# Substitutions in a minibinder against the autoproteolytic subunit of DNA polymerase V

The target was the autoproteolytic subunit of bacterial DNA polymerase V, an error-prone enzyme that copies past DNA damage. The site comprised strand residues near the end of its sequence and the neighbouring loops.

Target sequence: MSKVSIFSPAGDYSEVPYYSGKVSAGFPGVVDEHMEDSLSLDQLLIKNPATTFFARVEGDSMINAGIFEDDILVIDRSQHAQDGDIVVALLDNEFTVKRLKTKGKLRLQAENPAYSDILITGEHQLTIWGVVTGLARNF

Starting binder, 73 residues: MPAPGMKFINVEFMDPNTVQIIAFDPDDDDADNVVYDVDVETAKRDIAEYLADGAKVIANLTPEQRRALGIPV

Modelled complex:
């Protein structure tokens, strides 16, 4: 069972230089080798600052979607969730990260074969809290 | 937007001005279930349509919130 801890973005950020060339996998790295002015990861990852939140992932229910423990999810609460979106959901007062499936039986799908889908019934309270639009990972 | 034939709707306030509606039928494998957020006035209108179509409301709402949405207490 994966849980998340929710954070609001800080209001400050730092721009850093970035390399505009391509990093090649599998051949020598002779690519365009010049620096651009700057890139802010906030500007890259946060499209709607007023409705964007971060969440730290706990657990491993989404590993086949490339989401691992301690990842920071970027979540936009202004987006309408659609079938197949990765969402942060509040299910019976617990936050979780799952893939929303609205075609067929309504369910929250784990991306890990060790976990069963959660079928939504008339006994559940479900809030789709926000749509996951990106992630950040420290190594 | 209200979808016909839904057996249940889940209704929750996301904030004082925004209501999430989830319309679904747990017994229908072919259902196209609906998840959306709307303002309170639109929510009240849509809920009335779902109720008229026979849906059961599943909501953990205060009596004041139920009155705001036109849901029987």
């Amino acid at each position: 069972m994966s849980k998340v801890s929710i954070f609001s973005p800080a209001g400050d950020y730092s721009e850093v230089p970035y390399y505009s060339g391509k990093v090649s996998a599998g051949f020598p790295g002779v690519v365009d080798e010049h620096m651009e002015d700057s890139l802010s990861l906030d500007q890259l990852l946060i499209k709607n600052p007023a409705t964007t939140f971060f969440a730290r992932v706990e657990g491993d229910s989404m590993i086949n979607a490339g989401i691992f423990e301690d990842d920071i999810l970027v979540i936009d609460r202004s987006q309408h969730a659609q079938d197949g979106d990765i969402v942060v959901a509040l299910l019976d007062n617990e936050f979780t990260v799952k893939r929303l499936k609205t075609k067929g039986k309504l369910r929250l799908q784990a991306e890990n074969p060790a976990y069963s889908d959660i079928l939504i019934t008339g006994e559940h309270q479900l809030t789709i809290w926000g749509v996951v639009t990106g992630l950040a990972r420290n190594f | 937007m209200p979808a016909p034939g839904m057996k249940f709707i889940n209704v929750e306030f996301m904030d004082p001005n925004t209501v999430q509606i989830i319309a679904f039928d747990p017994d229908d494998d072919d259902a196209d279930n609906v998840v959306y957020d709307v303002d309170v006035e639109t929510a009240k209108r849509d809920i009335a349509e779902y109720l008229a179509d026979g849906a059961k409301v599943i909501a953990n709402l205060t009596p004041e919130q139920r009155r705001a949405l036109g849901i029987p207490v």

Every structure and binding outcome here was computed, and none was measured. Each round altered the baseline, the best design up to that point. All substitutions were in the binder, and residues numbered 77 or higher belong to the target.

## Round 1

Swapped into the baseline, Gln20 to Asn and Ala59 to Lys impaired predicted binding. On the binder's second strand, Gln20 had rested against target Thr127 and Ile128 and hydrogen-bonded to the Ile128 backbone. Asn held no stable contact, probably being too short. Loop residue Lys59 gained a backbone hydrogen bond to Gln125, but the baseline stood.

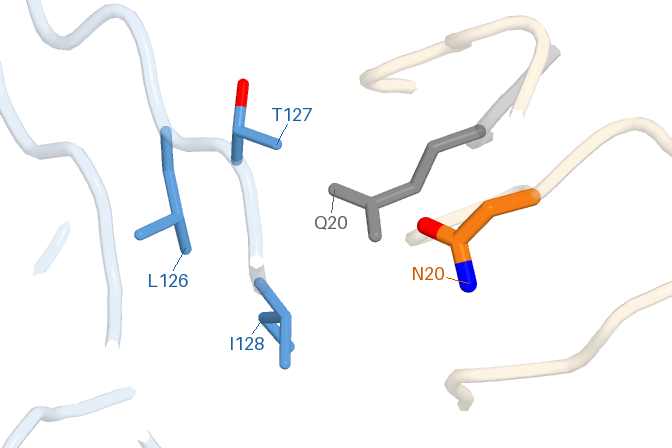
Gln20 to Asn near target Thr127 and Ile128, with the old side chain gray, the new one orange and target residues blue. These views use one predicted model apiece and draw its polar contacts as dashes; the text goes by what most predictions agree on, which may be fewer bonds.

## Round 2

Given Phe8 to Tyr and Asn10 to Phe, both on the first strand, predicted binding dropped sharply. Phe8 had lain against target Gly122, and Asn10 had hydrogen-bonded to the Leu126 backbone, which a phenyl ring cannot do. The variant could not be placed reliably, leaving the cause uncertain.

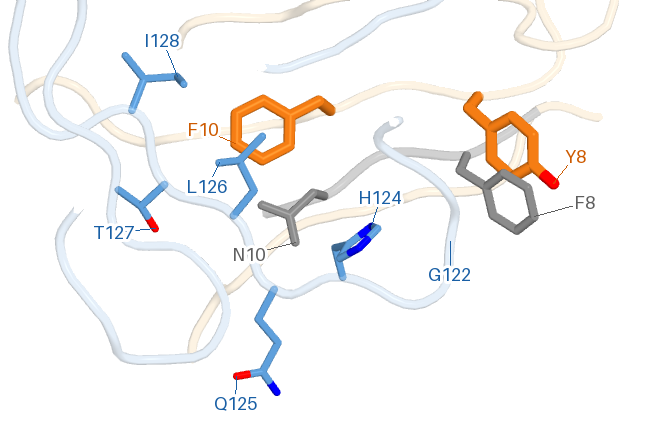
Phe8 to Tyr and Asn10 to Phe near target Gly122 and Leu126.

## Round 3

With Gln20 to Ile and Ile58 to Thr, the binder was expected to bind far worse. Thr58, on the fourth strand, kept the contact with target Gly122. Ile20 only grazed Ile128, and its nonpolar side chain could not replace glutamine's hydrogen bond, a plausible contributor to the loss.

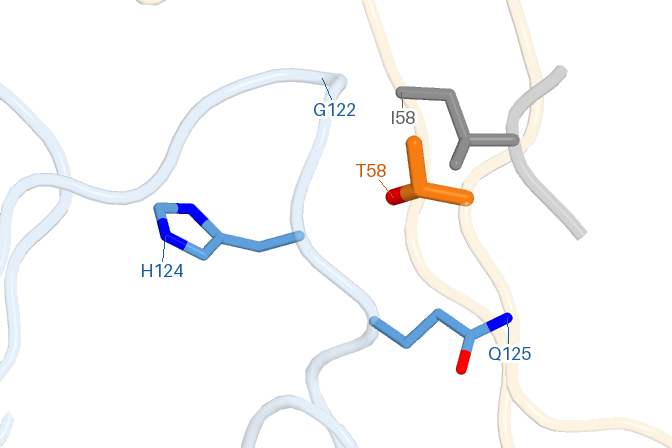
Ile58 to Thr near target Gly122 and Gln125.

## Round 4

The variant carrying the loop substitutions Asp29 to His and Ala59 to Ser bound much less strongly in the model. His29 still touched target Lys105 but lost aspartate's salt bridge, while Ser59 merely brushed Leu126. The binder also shifted and lost Gln20's hydrogen bond, so the missing charge may not have been the whole explanation.

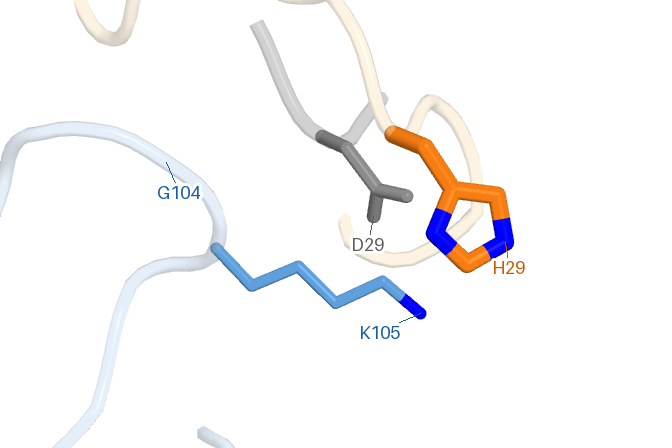
Asp29 to His near target Gly104 and Lys105.

## Round 5

When Phe8 to Tyr and Asp28 to Pro were made, predicted binding was better. Tyr8 kept the contact with target Gly122, and Pro28, like the aspartate, only skimmed Gly104 and Lys105. Nearby, binder Pro26 and Asp27 gained backbone hydrogen bonds to Lys105, and Asn10 settled against Leu126. Proline restricts the backbone and may have steadied this loop, though neither substitution was tested alone. Both entered the baseline.

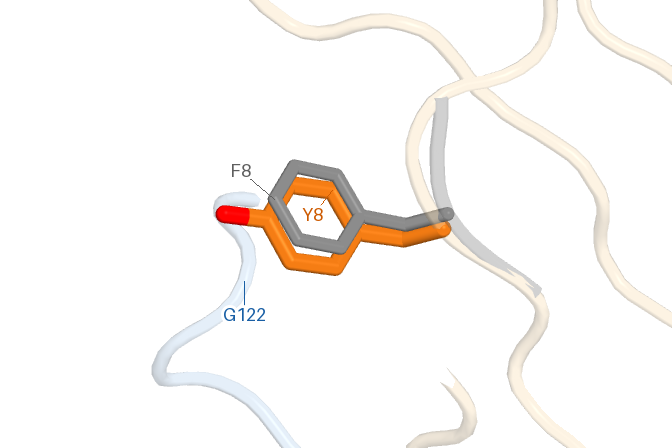
Phe8 to Tyr beside target Gly122.

## Round 6

The variant with Asn10 to Phe and Glu12 to Asp was predicted to be a far worse binder than the baseline. On the first strand, Asn10 had bonded to target Leu126, while Glu12 had scarcely reached Thr127. No dependable binding position emerged to explain the loss.

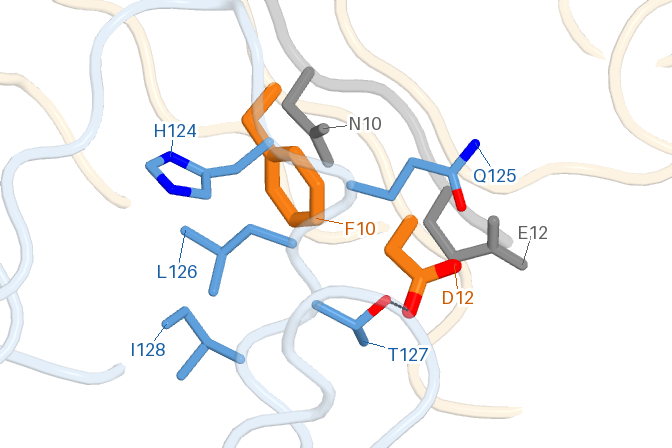
Asn10 to Phe and Glu12 to Asp near target Leu126 and Thr127.

## Round 7

Introducing Met14 to Phe and Val35 to Thr severely impaired modelled binding. First-strand Met14 had leaned on target Thr127 and Trp129, and third-strand Val35 on Ile128. A rigid ring or a new hydroxyl might have suited these contacts poorly, but the variant's placement was too uncertain to tell.

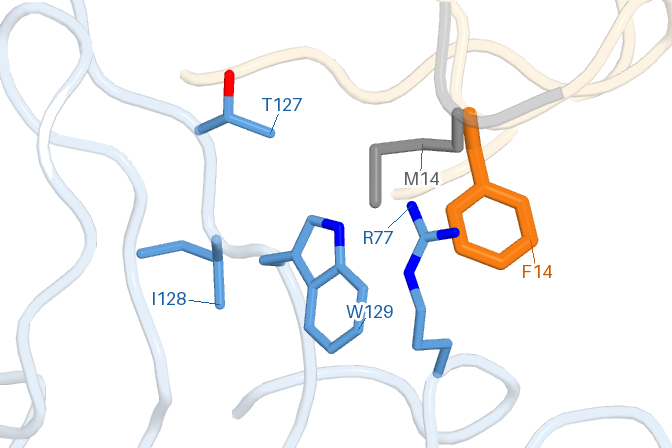
Met14 to Phe, laid onto the earlier design's pose, near target Thr127 and Trp129.

## Round 8

Given Asn10 to Gln and Glu12 to Gln, computed binding fell steeply. Gln10 kept the hydrogen bond to target Leu126 and also touched Gln125, while Gln12 gained a hydrogen bond to Thr127. Binder Asp27 lost its bond to Lys105, but the contacts did not readily explain so large a fall.

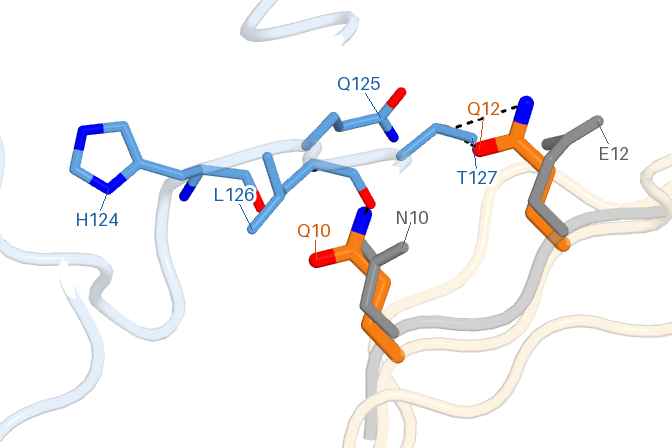
Asn10 to Gln and Glu12 to Gln near target Gln125, Leu126 and Thr127.

## Round 9

With Glu12 to Asp and Asp37 to Asn, the binder was expected to bind better. Although shorter than glutamate, Asp12 nestled against target Thr127 and hydrogen-bonded to it. Third-strand Asn37 shed a negative charge and only grazed Gln79 and His80. Binder Met14 lost its Thr127 contact but gained a backbone hydrogen bond to Arg77. Both substitutions were carried forward, with the credit undivided.

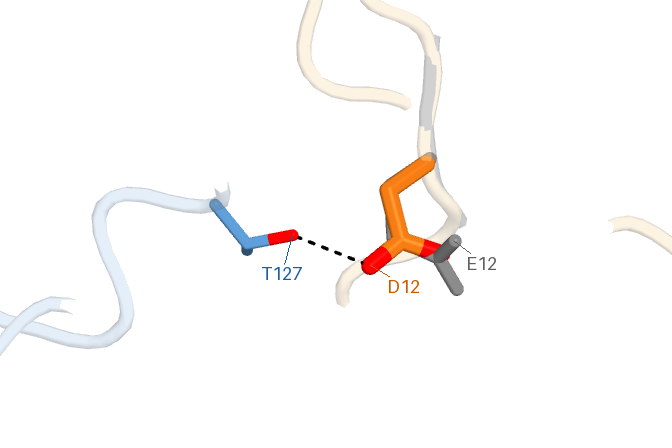
Glu12 to Asp beside target Thr127.

## Round 10

The variant carrying Asn10 to Phe and Asp27 to Asn bound about as strongly as the baseline in the model. Phe10 gave up the hydrogen bond but spread across target Ile120, His124, Gln125 and Leu126, perhaps a fair exchange. Loop residue Asn27 kept the backbone bond to Lys105, which required no charge. The baseline remained.

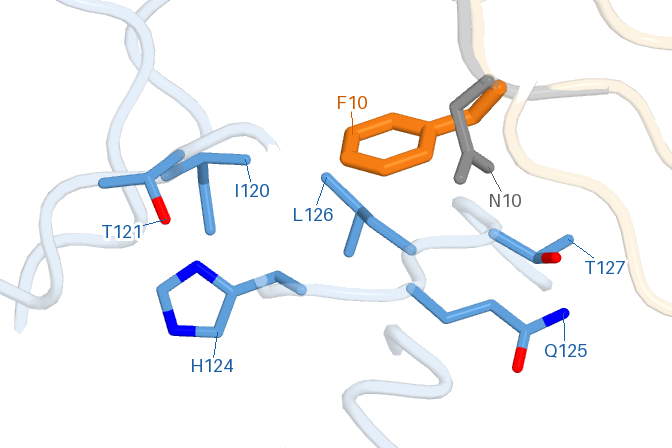
Asn10 to Phe near target Ile120, His124, Gln125 and Leu126.

## Round 11

When Ala3 to Val and Asn10 to Phe were made, predicted binding was comparable. Position 3, in the binder's N-terminal tail, had no lasting target contact either way. Phe10 covered the same patch as in round 10, again suggesting that packing could offset the hydrogen bond. Neither substitution was kept.

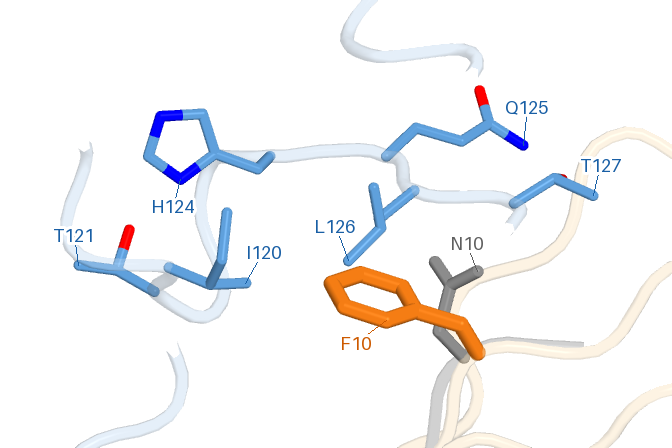
Asn10 to Phe near target Ile120, His124, Gln125 and Leu126.

## Round 12

The variant with Met1 to Gly and Asn10 to Phe was computed to be a much worse binder. Neither residue at position 1 engaged the target. Phe10 now touched target Leu126 and Thr127, missing Ile120, His124 and Gln125. The ring may have compensated only when it reached that wider patch, but why it sat differently was unclear.

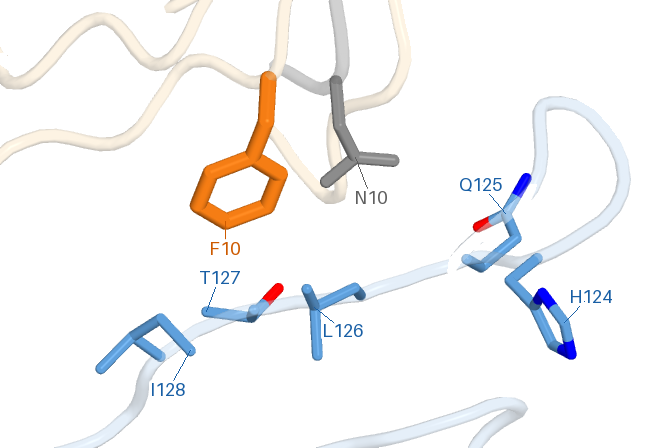
Asn10 to Phe near target Leu126 and Thr127.

## Round 13

Swapped into the baseline, Tyr8 to Lys and Asp32 to Trp weakened predicted binding. Lys8 traded the ring's contact with target Gly122 for a hydrogen bond to the Thr121 backbone. In the binder's loop, Trp32 lay against Lys103 but could not keep aspartate's salt bridge. Either loss could have outweighed the new backbone bonds to Gln125 from binder Val11 and Asn60.

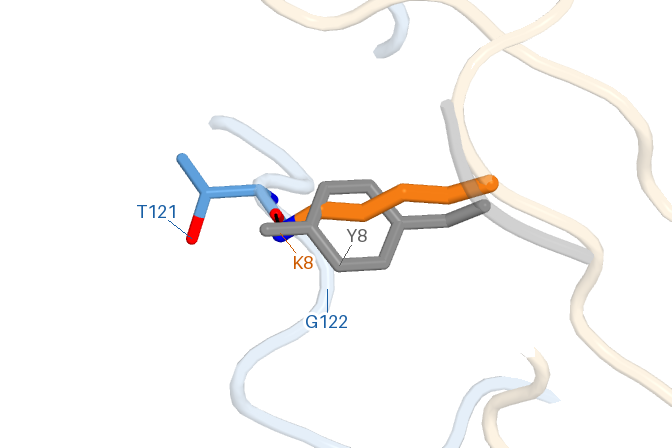
Tyr8 to Lys near target Thr121 and Gly122.

## Round 14

Given Val35 to Arg and Asn37 to Ala, predicted binding dropped greatly. Val35 had lightly touched target Ala81, Leu100, Thr102 and Ile128, and Asn37 had brushed Gln79 and His80. Valine's largely nonpolar surroundings might have disfavored a long, charged arginine, though no reliable complex was available to check.

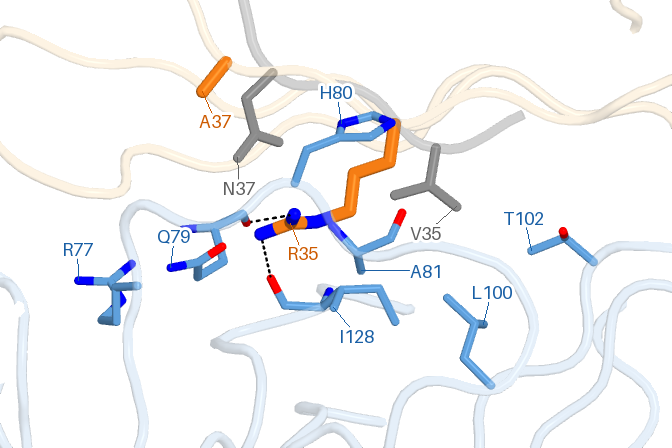
Val35 to Arg and Asn37 to Ala near target His80, Ala81, Leu100 and Ile128.

## Round 15

With Ile22 to Pro and Asn37 to Met, the binder was expected to bind far worse. Second-strand Ile22 had made nonpolar contact with target Leu126, which Pro22 hardly reached. Proline lacks a backbone NH and may also have disturbed the strand. Met37 gained contact with Ser78 and His80, while binder Asp27 lost its bond to Lys105.

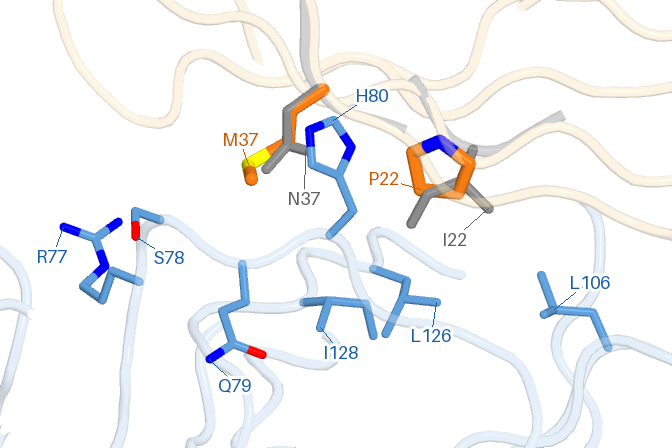
Ile22 to Pro and Asn37 to Met near target Ser78, His80 and Leu126.

## Round 16

The variant carrying Asp27 to Arg and Ala31 to Leu bound far less strongly in the model and had no trustworthy placement. These loop positions had made backbone hydrogen bonds to target Lys105 and Gly104, respectively. Arginine might have been repelled by the target's lysines, or leucine might have crowded the close backbone pairing.

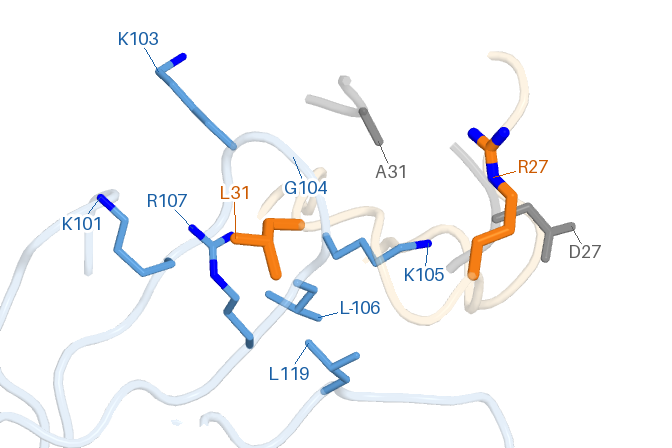
Asp27 to Arg and Ala31 to Leu, laid onto the earlier design's pose, near target Lys103, Gly104 and Lys105.

## Round 17

When Gln20 to Arg and Ile58 to Leu were made, predicted binding was much poorer. Arg20 kept the hydrogen bond to target Ile128 and added contact with Thr127, so that bond alone was no guarantee. Leu58 kept Gly122 but lost Gln125, and binder Asn10 no longer rested against Leu126. These changes did not clearly account for the size of the drop.

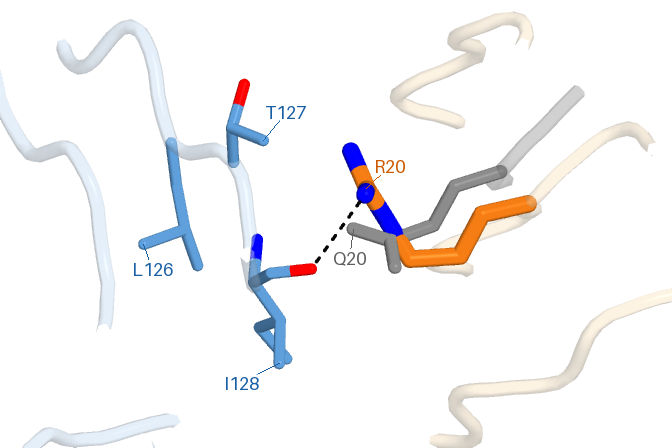
Gln20 to Arg near target Thr127 and Ile128.

## The resulting design

The best design came from round 9 and carried Phe8 to Tyr, Glu12 to Asp, Asp28 to Pro and Asp37 to Asn. It was predicted to bind far better than the starting binder, with a confidently modelled interface.

Final sequence: MPAPGMKYINVDFMDPNTVQIIAFDPDPDDADNVVYNVDVETAKRDIAEYLADGAKVIANLTPEQRRALGIPV

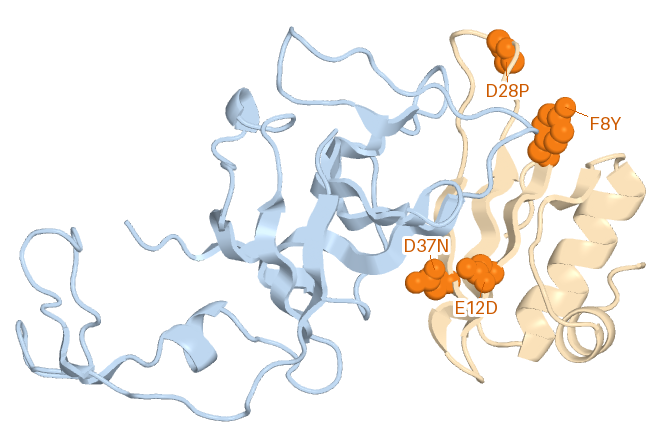
The final complex, with the target pale blue, the binder pale orange and the side chains that differ from the start shown as orange spheres.

## What the target wants

Along the target's Leu126 to Trp129 strand, the predictions favored compact hydrogen-bonding side chains, with binder Asn10 meeting Leu126, Asp12 meeting Thr127 and Gln20 meeting Ile128. Phenylalanine at position 10 at best broke even. Nonpolar contacts accompanied these bonds: Met14 on Trp129, Ile22 on Leu126, Phe24 on Leu106, Ile120 and Thr121, and Tyr8 and Ile58 on Gly122.

At the target's lysine-rich loop, the predictions favored acidic binder residues, Asp29 for Lys105 and Asp32 for Lys103. Binder Pro26, Asp27, Ala31 and Asn33 supplied backbone hydrogen bonds there, with Pro28 possibly steadying the loop.

They disfavored variants that removed those salt bridges, replaced Gln20 or Val35, put proline at position 22, or brought arginine and leucine to positions 27 and 31. Because substitutions came in pairs, each preference for a single position remained an inference.